# Mutating a minibinder against immunity protein Imm1

The starting design was a 63-residue helical minibinder, modelled against the strands and neighbouring loops of the bacterial immunity protein Imm1.

Target sequence: MKLNFKDYAIEPLPERDFLDANSLNDFLEDQRNESMMCKLVSDSGYQLQIGIDGDIGCAQFLSNDDMPPYYMALAPIQIIEEDSHDFDMTGSATYVASEHCLPFDLLKKIVIEFLQTGQRSELVKWEEV

Starting binder: RPAYVDRMSPPPRAFTERQLREIRELLATTTDPRKRALLERAIEHAGQPIYAGMLPKVLREAR

The predicted pose of the binder on its target:
């Protein structure tokens, strides 16, 4: 399975292919400290849009044609005290409600399972949004 | 770096424009401060990647 990565926060948009879980894992660990929002496009016909900000992440699953339905991963536990978290994307911020704010290690597992299956991870519930 | 918004997020989804129109119409008649805040935030952030996909949920919560 191949994922095509695009970083929304950097110009020109860097693109990279991931073919195996280890290289994707190492990449995500390297990005943890730099904060980012990006999309991962699978040849399964689906994409995963993610945000990473240190220990907090979020994930949205949708078709590669950008059409609904859209699914947000639901956090199994509350990890922030505020009602929401602002994910910074070069000059603007994306507001994500606390029920969608994931621990980074869980986000990483979700992304790795998406690389392997092309589908939503069963490690969390998903809300059709 | 000559960067400005020339690498803006992908254009808003076509579905999003229809939802934004509905959000603005609802805001014109909504008096509940919590619902107004949800609608105003949606107008502000609708162009952002992940948030654009949340607009159907925002409409359900604000109705």
């Amino acid at each position: 399975m191949k994922l095509n990565f695009k970083d929304y926060a950097i110009e020109p948009l860097p693109e990279r292919d991931f073919l195996d879980a280890n290289s994707l894992n190492d990449f995500l660990e390297d990005q943890r400290n730099e904060s980012m929002m990006c999309k991962l496009v699978s040849d399964s016909g689906y994409q995963l849009q993610i945000g990473i900000d240190g220990d907090i992440g979020c994930a949205q699953f949708l078709s590669n044609d950008d059409m609904p339905p859209y699914y947000m991963a639901l956090a199994p536990i509350q990890i922030i005290e505020e009602d929401s978290h602002d994910f910074d994307m070069t000059g603007s911020a994306t507001y994500v409600a606390s029920e969608h704010c994931l621990p980074f290690d869980l986000l990483k597992k979700i992304v790795i399972e998406f690389l392997q299956t092309g589908q939503r991870s069963e490690l969390v519930k998903w809300e059709e949004v | 770096r000559p960067a400005y918004v020339d690498r803006m997020s992908p254009p808003p989804r076509a579905f999003t424009e229809r939802q934004l129109r509905e959000i603005r119409e609802l805001l014109a008649t909504t008096t509940d401060p919590r619902k107004r805040a949800l609608l105003e935030r949606a107008i502000e952030h609708a162009g952002q990647p992940i948030y654009a996909g949340m607009l159907p949920k925002v409409l359900r919560e604000a109705r």

All structures and binding outcomes here were computed, with no experiment behind them. Residues belong to the binder unless marked as the target's.

A loop formed the centre of the interface, with Ile50 nestled among target Met37, Gln49, Ile50 and Met72. Nearby, Arg41 and Tyr51 leaned on target Tyr95, while Phe15 met target Pro68. The last helix laid Met54, Pro56 and Lys57 against target Val129, and Lys57 formed salt bridges with target Glu99 and Glu127. Each variant was built on the best design so far, called the template.

1. Combining p.Arg1Leu, p.Pro11Ala and p.Gly53His yielded a binder predicted to grip far less firmly than the template. Arg1 and Pro11 had made no lasting contact, and Gly53 had grazed target Gln60, Tyr70 and Val129. The variant could not be placed reliably, so no single mutation could be blamed.

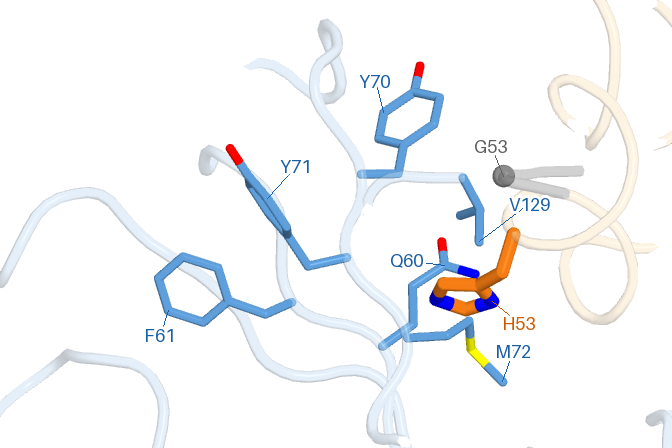
The p.Gly53His change on the template's pose near target Gln60, Tyr70 and Val129, with the old residue gray, the new orange and the target blue. Throughout, dashed lines are the polar contacts of just the one model drawn; only those that persist from model to model count as bonds in the text.

2. For the p.Arg1Leu and p.Thr16Tyr variant, the interface was predicted to bind far better, and it became the template. Neither position held the target before or after, so direct contacts did not explain the gain. The binder shifted, however: Tyr4 replaced Pro10 against target Tyr8, and Pro12 reached target Asp66 and Met67.

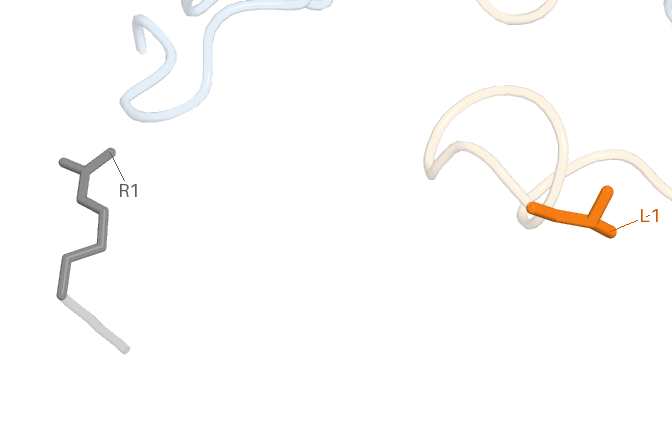
The p.Arg1Leu change on the new pose, with no target residue nearby.

3. The computed effect of p.Ile50Leu was strongly unfavorable for binding. Leucine kept most of isoleucine's neighbours but lost target Met72 and a backbone hydrogen bond to target Gln49. These side chains differ in branching rather than size, suggesting that this pocket was selective for shape.

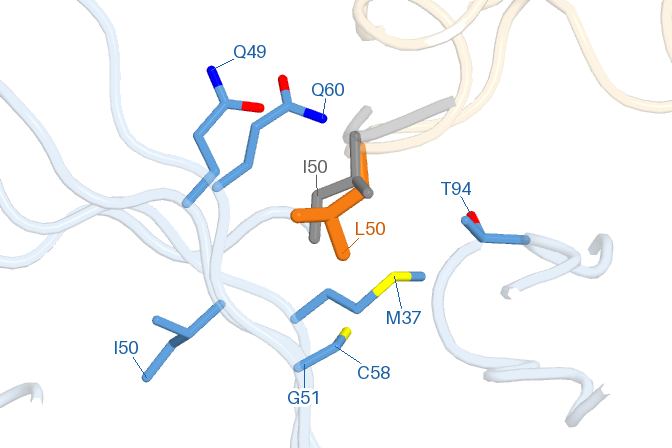
The p.Ile50Leu change among target Met37, Gln49, Ile50 and Gln60.

4. The predicted affinity of the p.Pro11Val, p.His45Leu and p.Lys57Val variant came out far behind the template's. No dependable pose emerged. His45 had hydrogen-bonded to the backbone of target Ala93, and Lys57 had paired with target Glu127. Hydrocarbon side chains can do neither, which may have contributed.

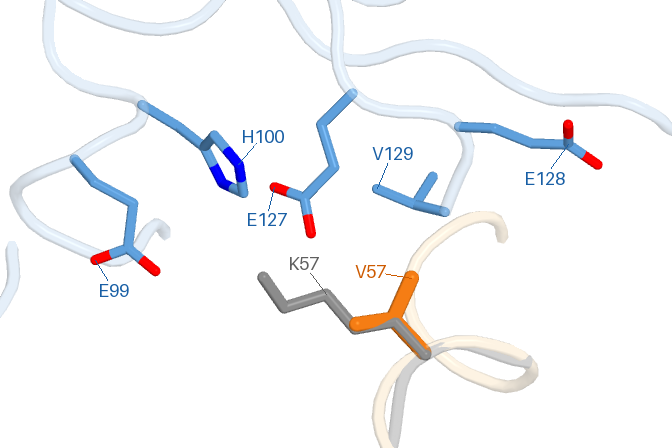
The p.Lys57Val change on the template's pose near target Glu99, Glu127 and Val129.

5. Introducing p.Pro56Gly yielded a binder expected to grip more firmly, and it became the template. Proline had rested on target Val129, which glycine only brushed. As the pose shifted, Met8 settled against target Met37, Cys38 and Gln49, and Tyr4 left target Tyr8. Removing a rigid proline perhaps let the last helix seat more comfortably.

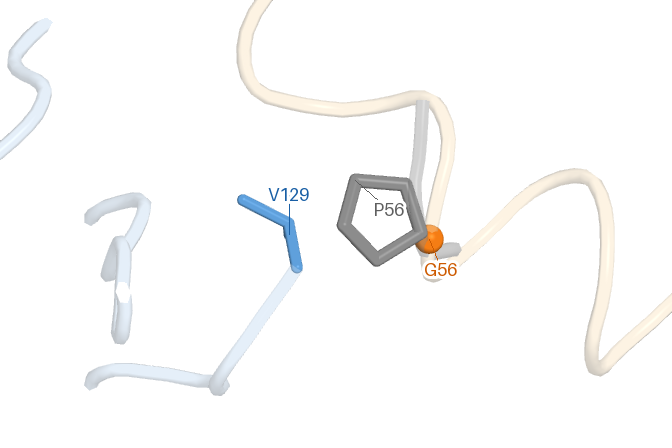
The p.Pro56Gly change beside target Val129.

6. For the p.Gln48Leu variant, the modelled interface bound worse. Glutamine had hydrogen-bonded to the backbone of target Ala93 and Tyr95, whereas leucine simply lay against target Ser92 and Thr94. The binder also moved, dislodging Met8. This exposed stretch of target backbone apparently suited a polar partner.

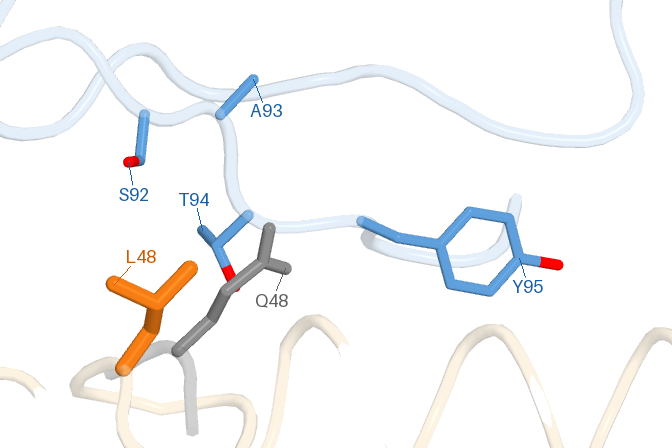
The p.Gln48Leu change along target Ser92, Ala93, Thr94 and Tyr95.

7. The predicted effect of p.Arg41Met was highly unfavorable. Arginine had both rested on target Tyr95 and hydrogen-bonded to it, and the variant had no trustworthy pose. Methionine is also long and flexible, so the missing charged, hydrogen-bonding tip was a likely cause.

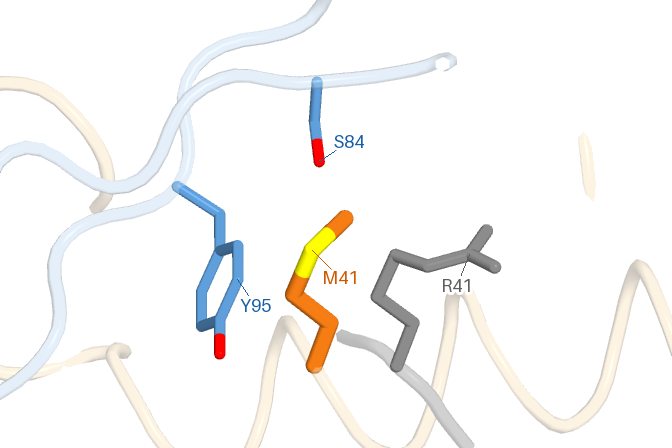
The p.Arg41Met change near target Ser84 and Tyr95.

8. The computed affinity of the p.Ala3Leu, p.Pro49Ala and p.Lys57Leu variant fell far behind. Ala3 had been free of steady contacts, but Pro49 had touched target Met37 and bonded through its backbone to target Thr94. Loosening that loop or losing the Lys57 salt bridge could have mattered, though the variant's placement was too uncertain to tell.

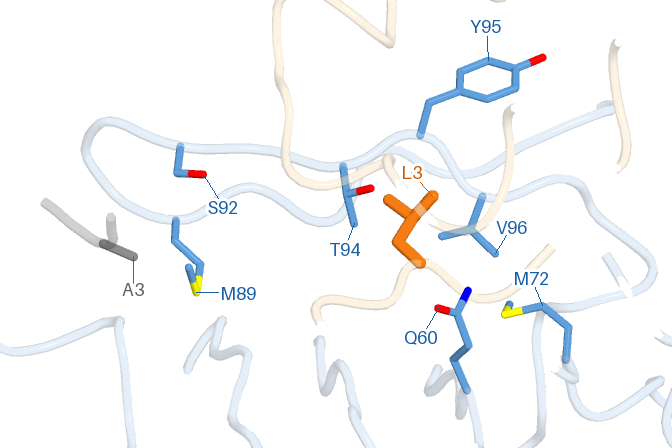
The p.Ala3Leu change on the template's pose, with target Met89, Thr94 and Tyr95.

9. Together, p.Phe15Leu, p.His45Asp and p.Arg60Ser yielded a binder predicted to hold far less firmly. In the template, Phe15 had covered target Pro68 and Tyr70, His45 had met target Tyr95, and Arg60 had bonded to the backbone of target Glu128 and Val129. All three replacements were smaller, but with no convincing pose their effects could not be separated.

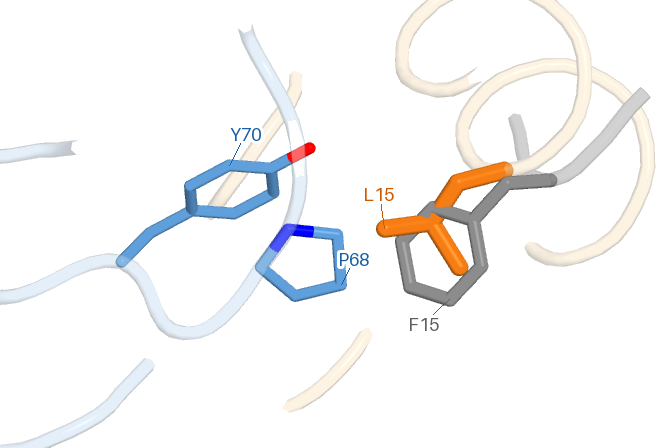
The p.Phe15Leu change on the template's pose beside target Pro68 and Tyr70.

10. For the p.Leu1Met, p.Arg41Tyr and p.Arg60Met variant, binding was predicted to be far worse. Its position on the target was unresolved. Leu1 had no regular partner, so suspicion fell on losing the arginines, which had hydrogen-bonded to target Tyr95 and the end of the target chain.

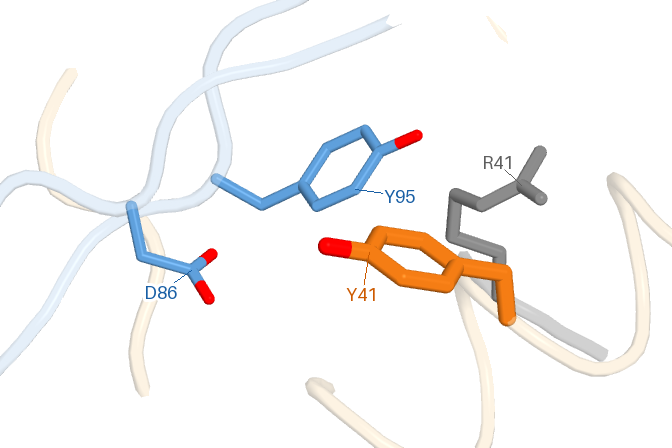
The p.Arg41Tyr change on the template's pose near target Asp86 and Tyr95.

11. The modelled effect of p.Pro11Ala was roughly neutral for binding, and the template stayed. Proline had skimmed target Asp66 and Tyr70, and alanine skimmed target Met67. Met8 lost its packing, possibly offset by Tyr4 engaging target Tyr8 and Gln49 and by Lys57 bonding to target His100.

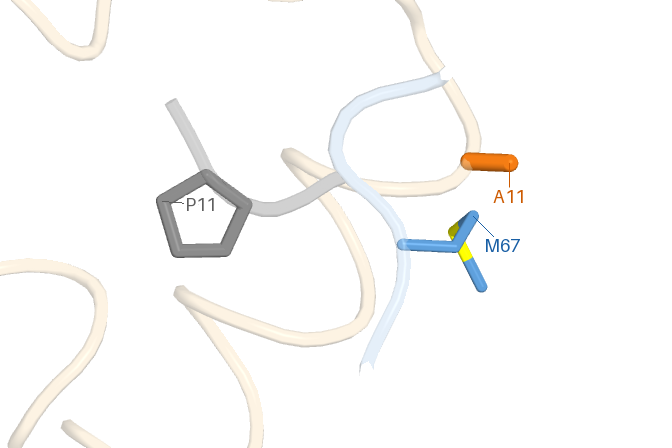
The p.Pro11Ala change on the new pose beside target Met67.

12. The predicted affinity of the p.Arg41Leu variant came out far behind. Leucine still touched target Tyr95 but could not hydrogen-bond to it, and Met8 came away as the pose shifted. As with methionine, a greasy side chain seemed a poor substitute for arginine.

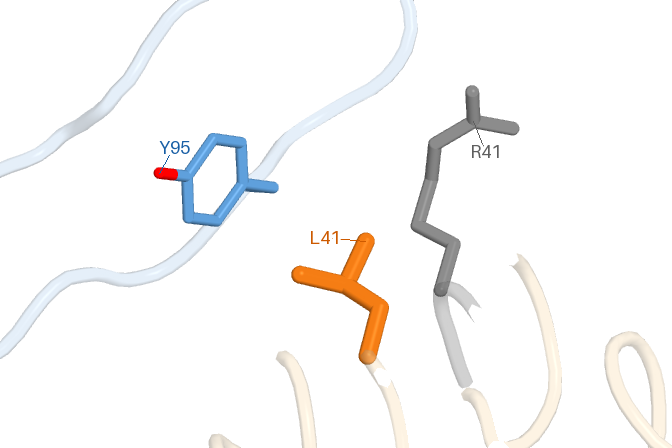
The p.Arg41Leu change against target Tyr95.

13. Pairing p.Ser9Thr with p.Met54Tyr yielded a binder expected to grip much less firmly. Ser9 had hydrogen-bonded to target Lys39, Asp66 and Gln49, while Met54 had fitted against target Met72 and Val129. Added bulk might have crowded either site, but there was no reliable pose to check.

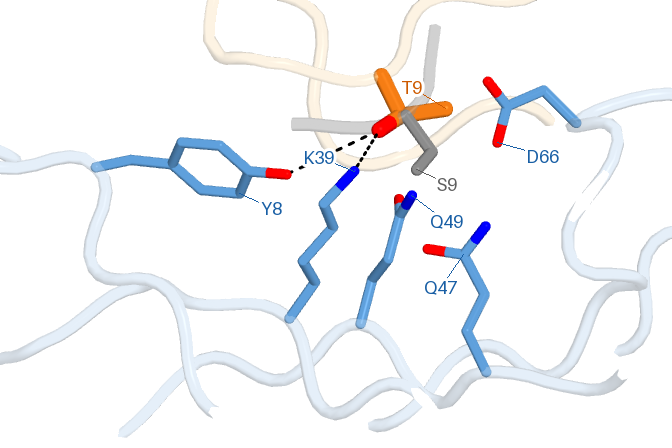
The p.Ser9Thr change near target Lys39, Gln49 and Asp66.

14. For the p.Ala3Lys variant, the computed interface bound worse. Neither residue kept hold of the target, so the cost was probably indirect. In the shifted pose, Tyr4 and Pro49 reached target Met89, but Met8 left target Gln49 and Arg60 lost its hydrogen bond to target Val129.

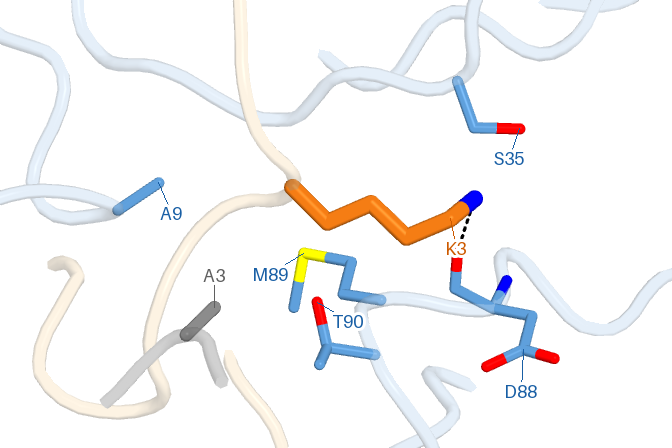
The p.Ala3Lys change on the new pose near target Asp88, Met89 and Thr90.

15. The joint effect of p.Leu1Phe, p.Pro12Ile and p.Met54Ile was predicted to be strongly unfavorable. Leu1 had made no lasting contact, whereas Pro12 had sat against target Asp66 and Met67, and Met54 against target Met72 and Val129. Branched isoleucine may have fitted either spot poorly, though the variant could not be positioned with confidence.

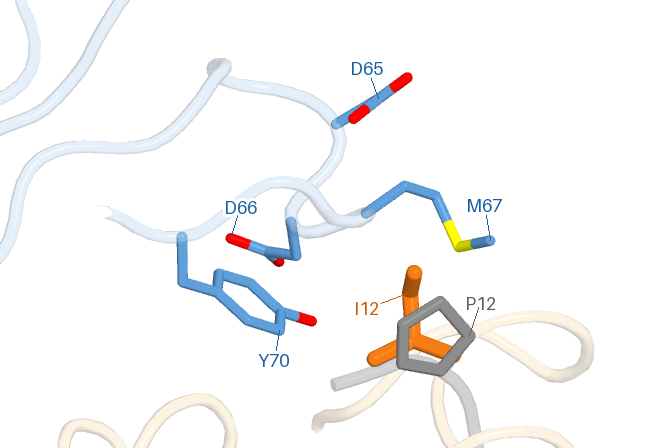
The p.Pro12Ile change beside target Asp65, Asp66, Met67 and Tyr70.

16. The expected affinity of the p.Pro2Leu variant came out about even, and the template was kept. Neither proline nor leucine engaged the target consistently, which probably explained the tolerance.

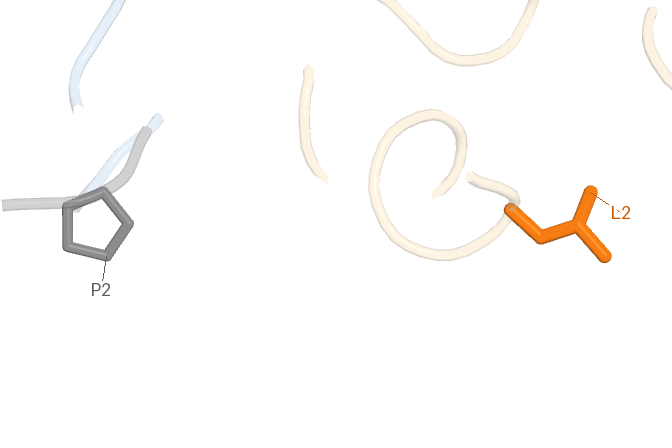
The p.Pro2Leu change on the new pose, with no target residue in range.

17. Combining p.Ala3Val, p.Asp6Val and p.Met8Phe yielded a binder predicted to grip far less firmly. Previously unengaged positions gained packing and backbone hydrogen bonds: Val3 reached target Phe18, Phe114 and Leu115, and Val6 met target Lys39. Phe8 kept methionine's partners except target Tyr8, and Ser9 lost its bond to target Asp66. The contacts did not clearly explain so large a drop.

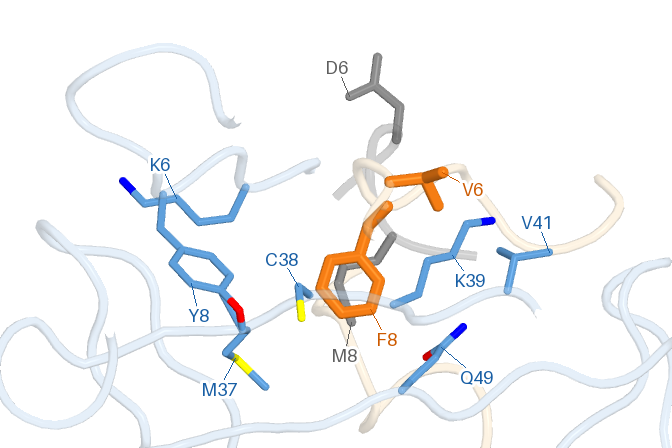
The p.Met8Phe and p.Asp6Val changes near target Tyr8, Met37, Lys39 and Gln49.

18. For the p.Leu1Arg, p.Pro11Ala and p.Gly53His variant, the interface was predicted to bind better, and all three mutations were kept. Where glycine had only grazed the surface, histidine pressed against target Gln60, Leu62 and Tyr70. Arg1 stayed unengaged and Ala11 brushed target Met67. The pose shifted, trading Met8 contacts for Tyr4 contacts and bringing Glu61 near the like-charged target Glu127. Filling the space at position 53 plausibly helped, but was never tested alone. Ala11 and His53 had also appeared in the poorly ranked first variant, which had Leu1 and lacked Tyr16 and Gly56, so context evidently mattered.

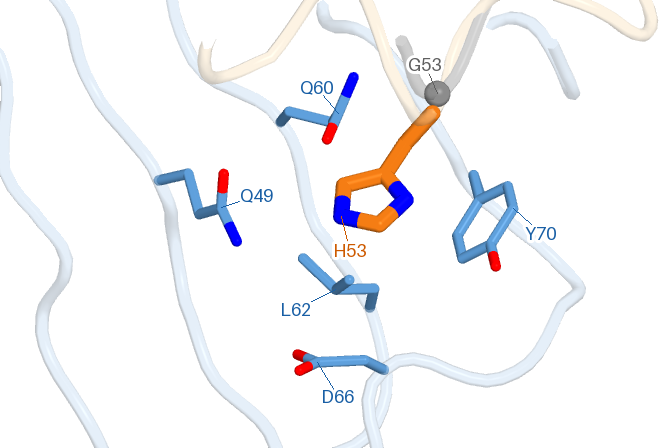
The p.Gly53His change among target Gln60, Leu62 and Tyr70.

That last variant was the best overall, with far better predicted binding than the starting design. It carried p.Pro11Ala, p.Thr16Tyr, p.Gly53His and p.Pro56Gly, with the original arginine restored at position 1.

Final binder: RPAYVDRMSPAPRAFYERQLREIRELLATTTDPRKRALLERAIEHAGQPIYAHMLGKVLREAR

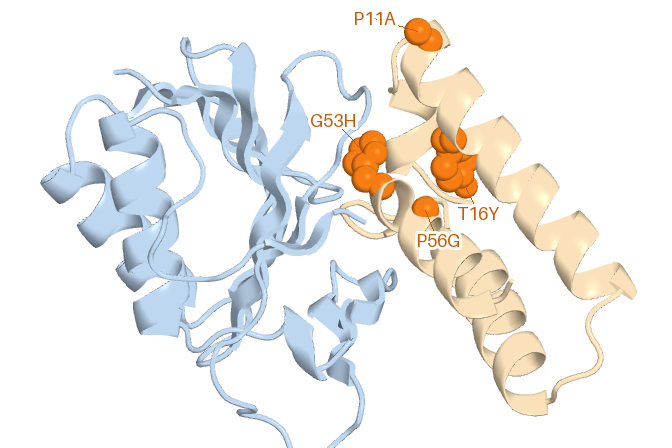
The final complex, with the target pale blue, the binder pale orange and side chains that differ from the start as orange spheres.

The predictions favored a closely fitted hydrophobic centre with polar contacts around it. Single mutations made the clearest case for isoleucine at 50 in the pocket by target Met37 and Met72, polar glutamine at 48 along the strand holding target Thr94, and arginine at 41 against target Tyr95. They also preferred glycine to proline at 56.

On the weaker evidence of combined mutations, they favored keeping Pro12 and aromatic Phe15 on the loop around target Pro68, Pro49 beside the pocket, flexible Met54 by target Val129, and positive Lys57 and Arg60 facing target Glu127. Tyr16 and His53 each arrived in a favorable combination, though only His53 touched the target.

The changes to avoid were swapping hydrogen-bonding side chains for greasy ones, treating leucine as equivalent to isoleucine in the pocket, and assuming that a position without contacts, such as Ala3, could accept any residue.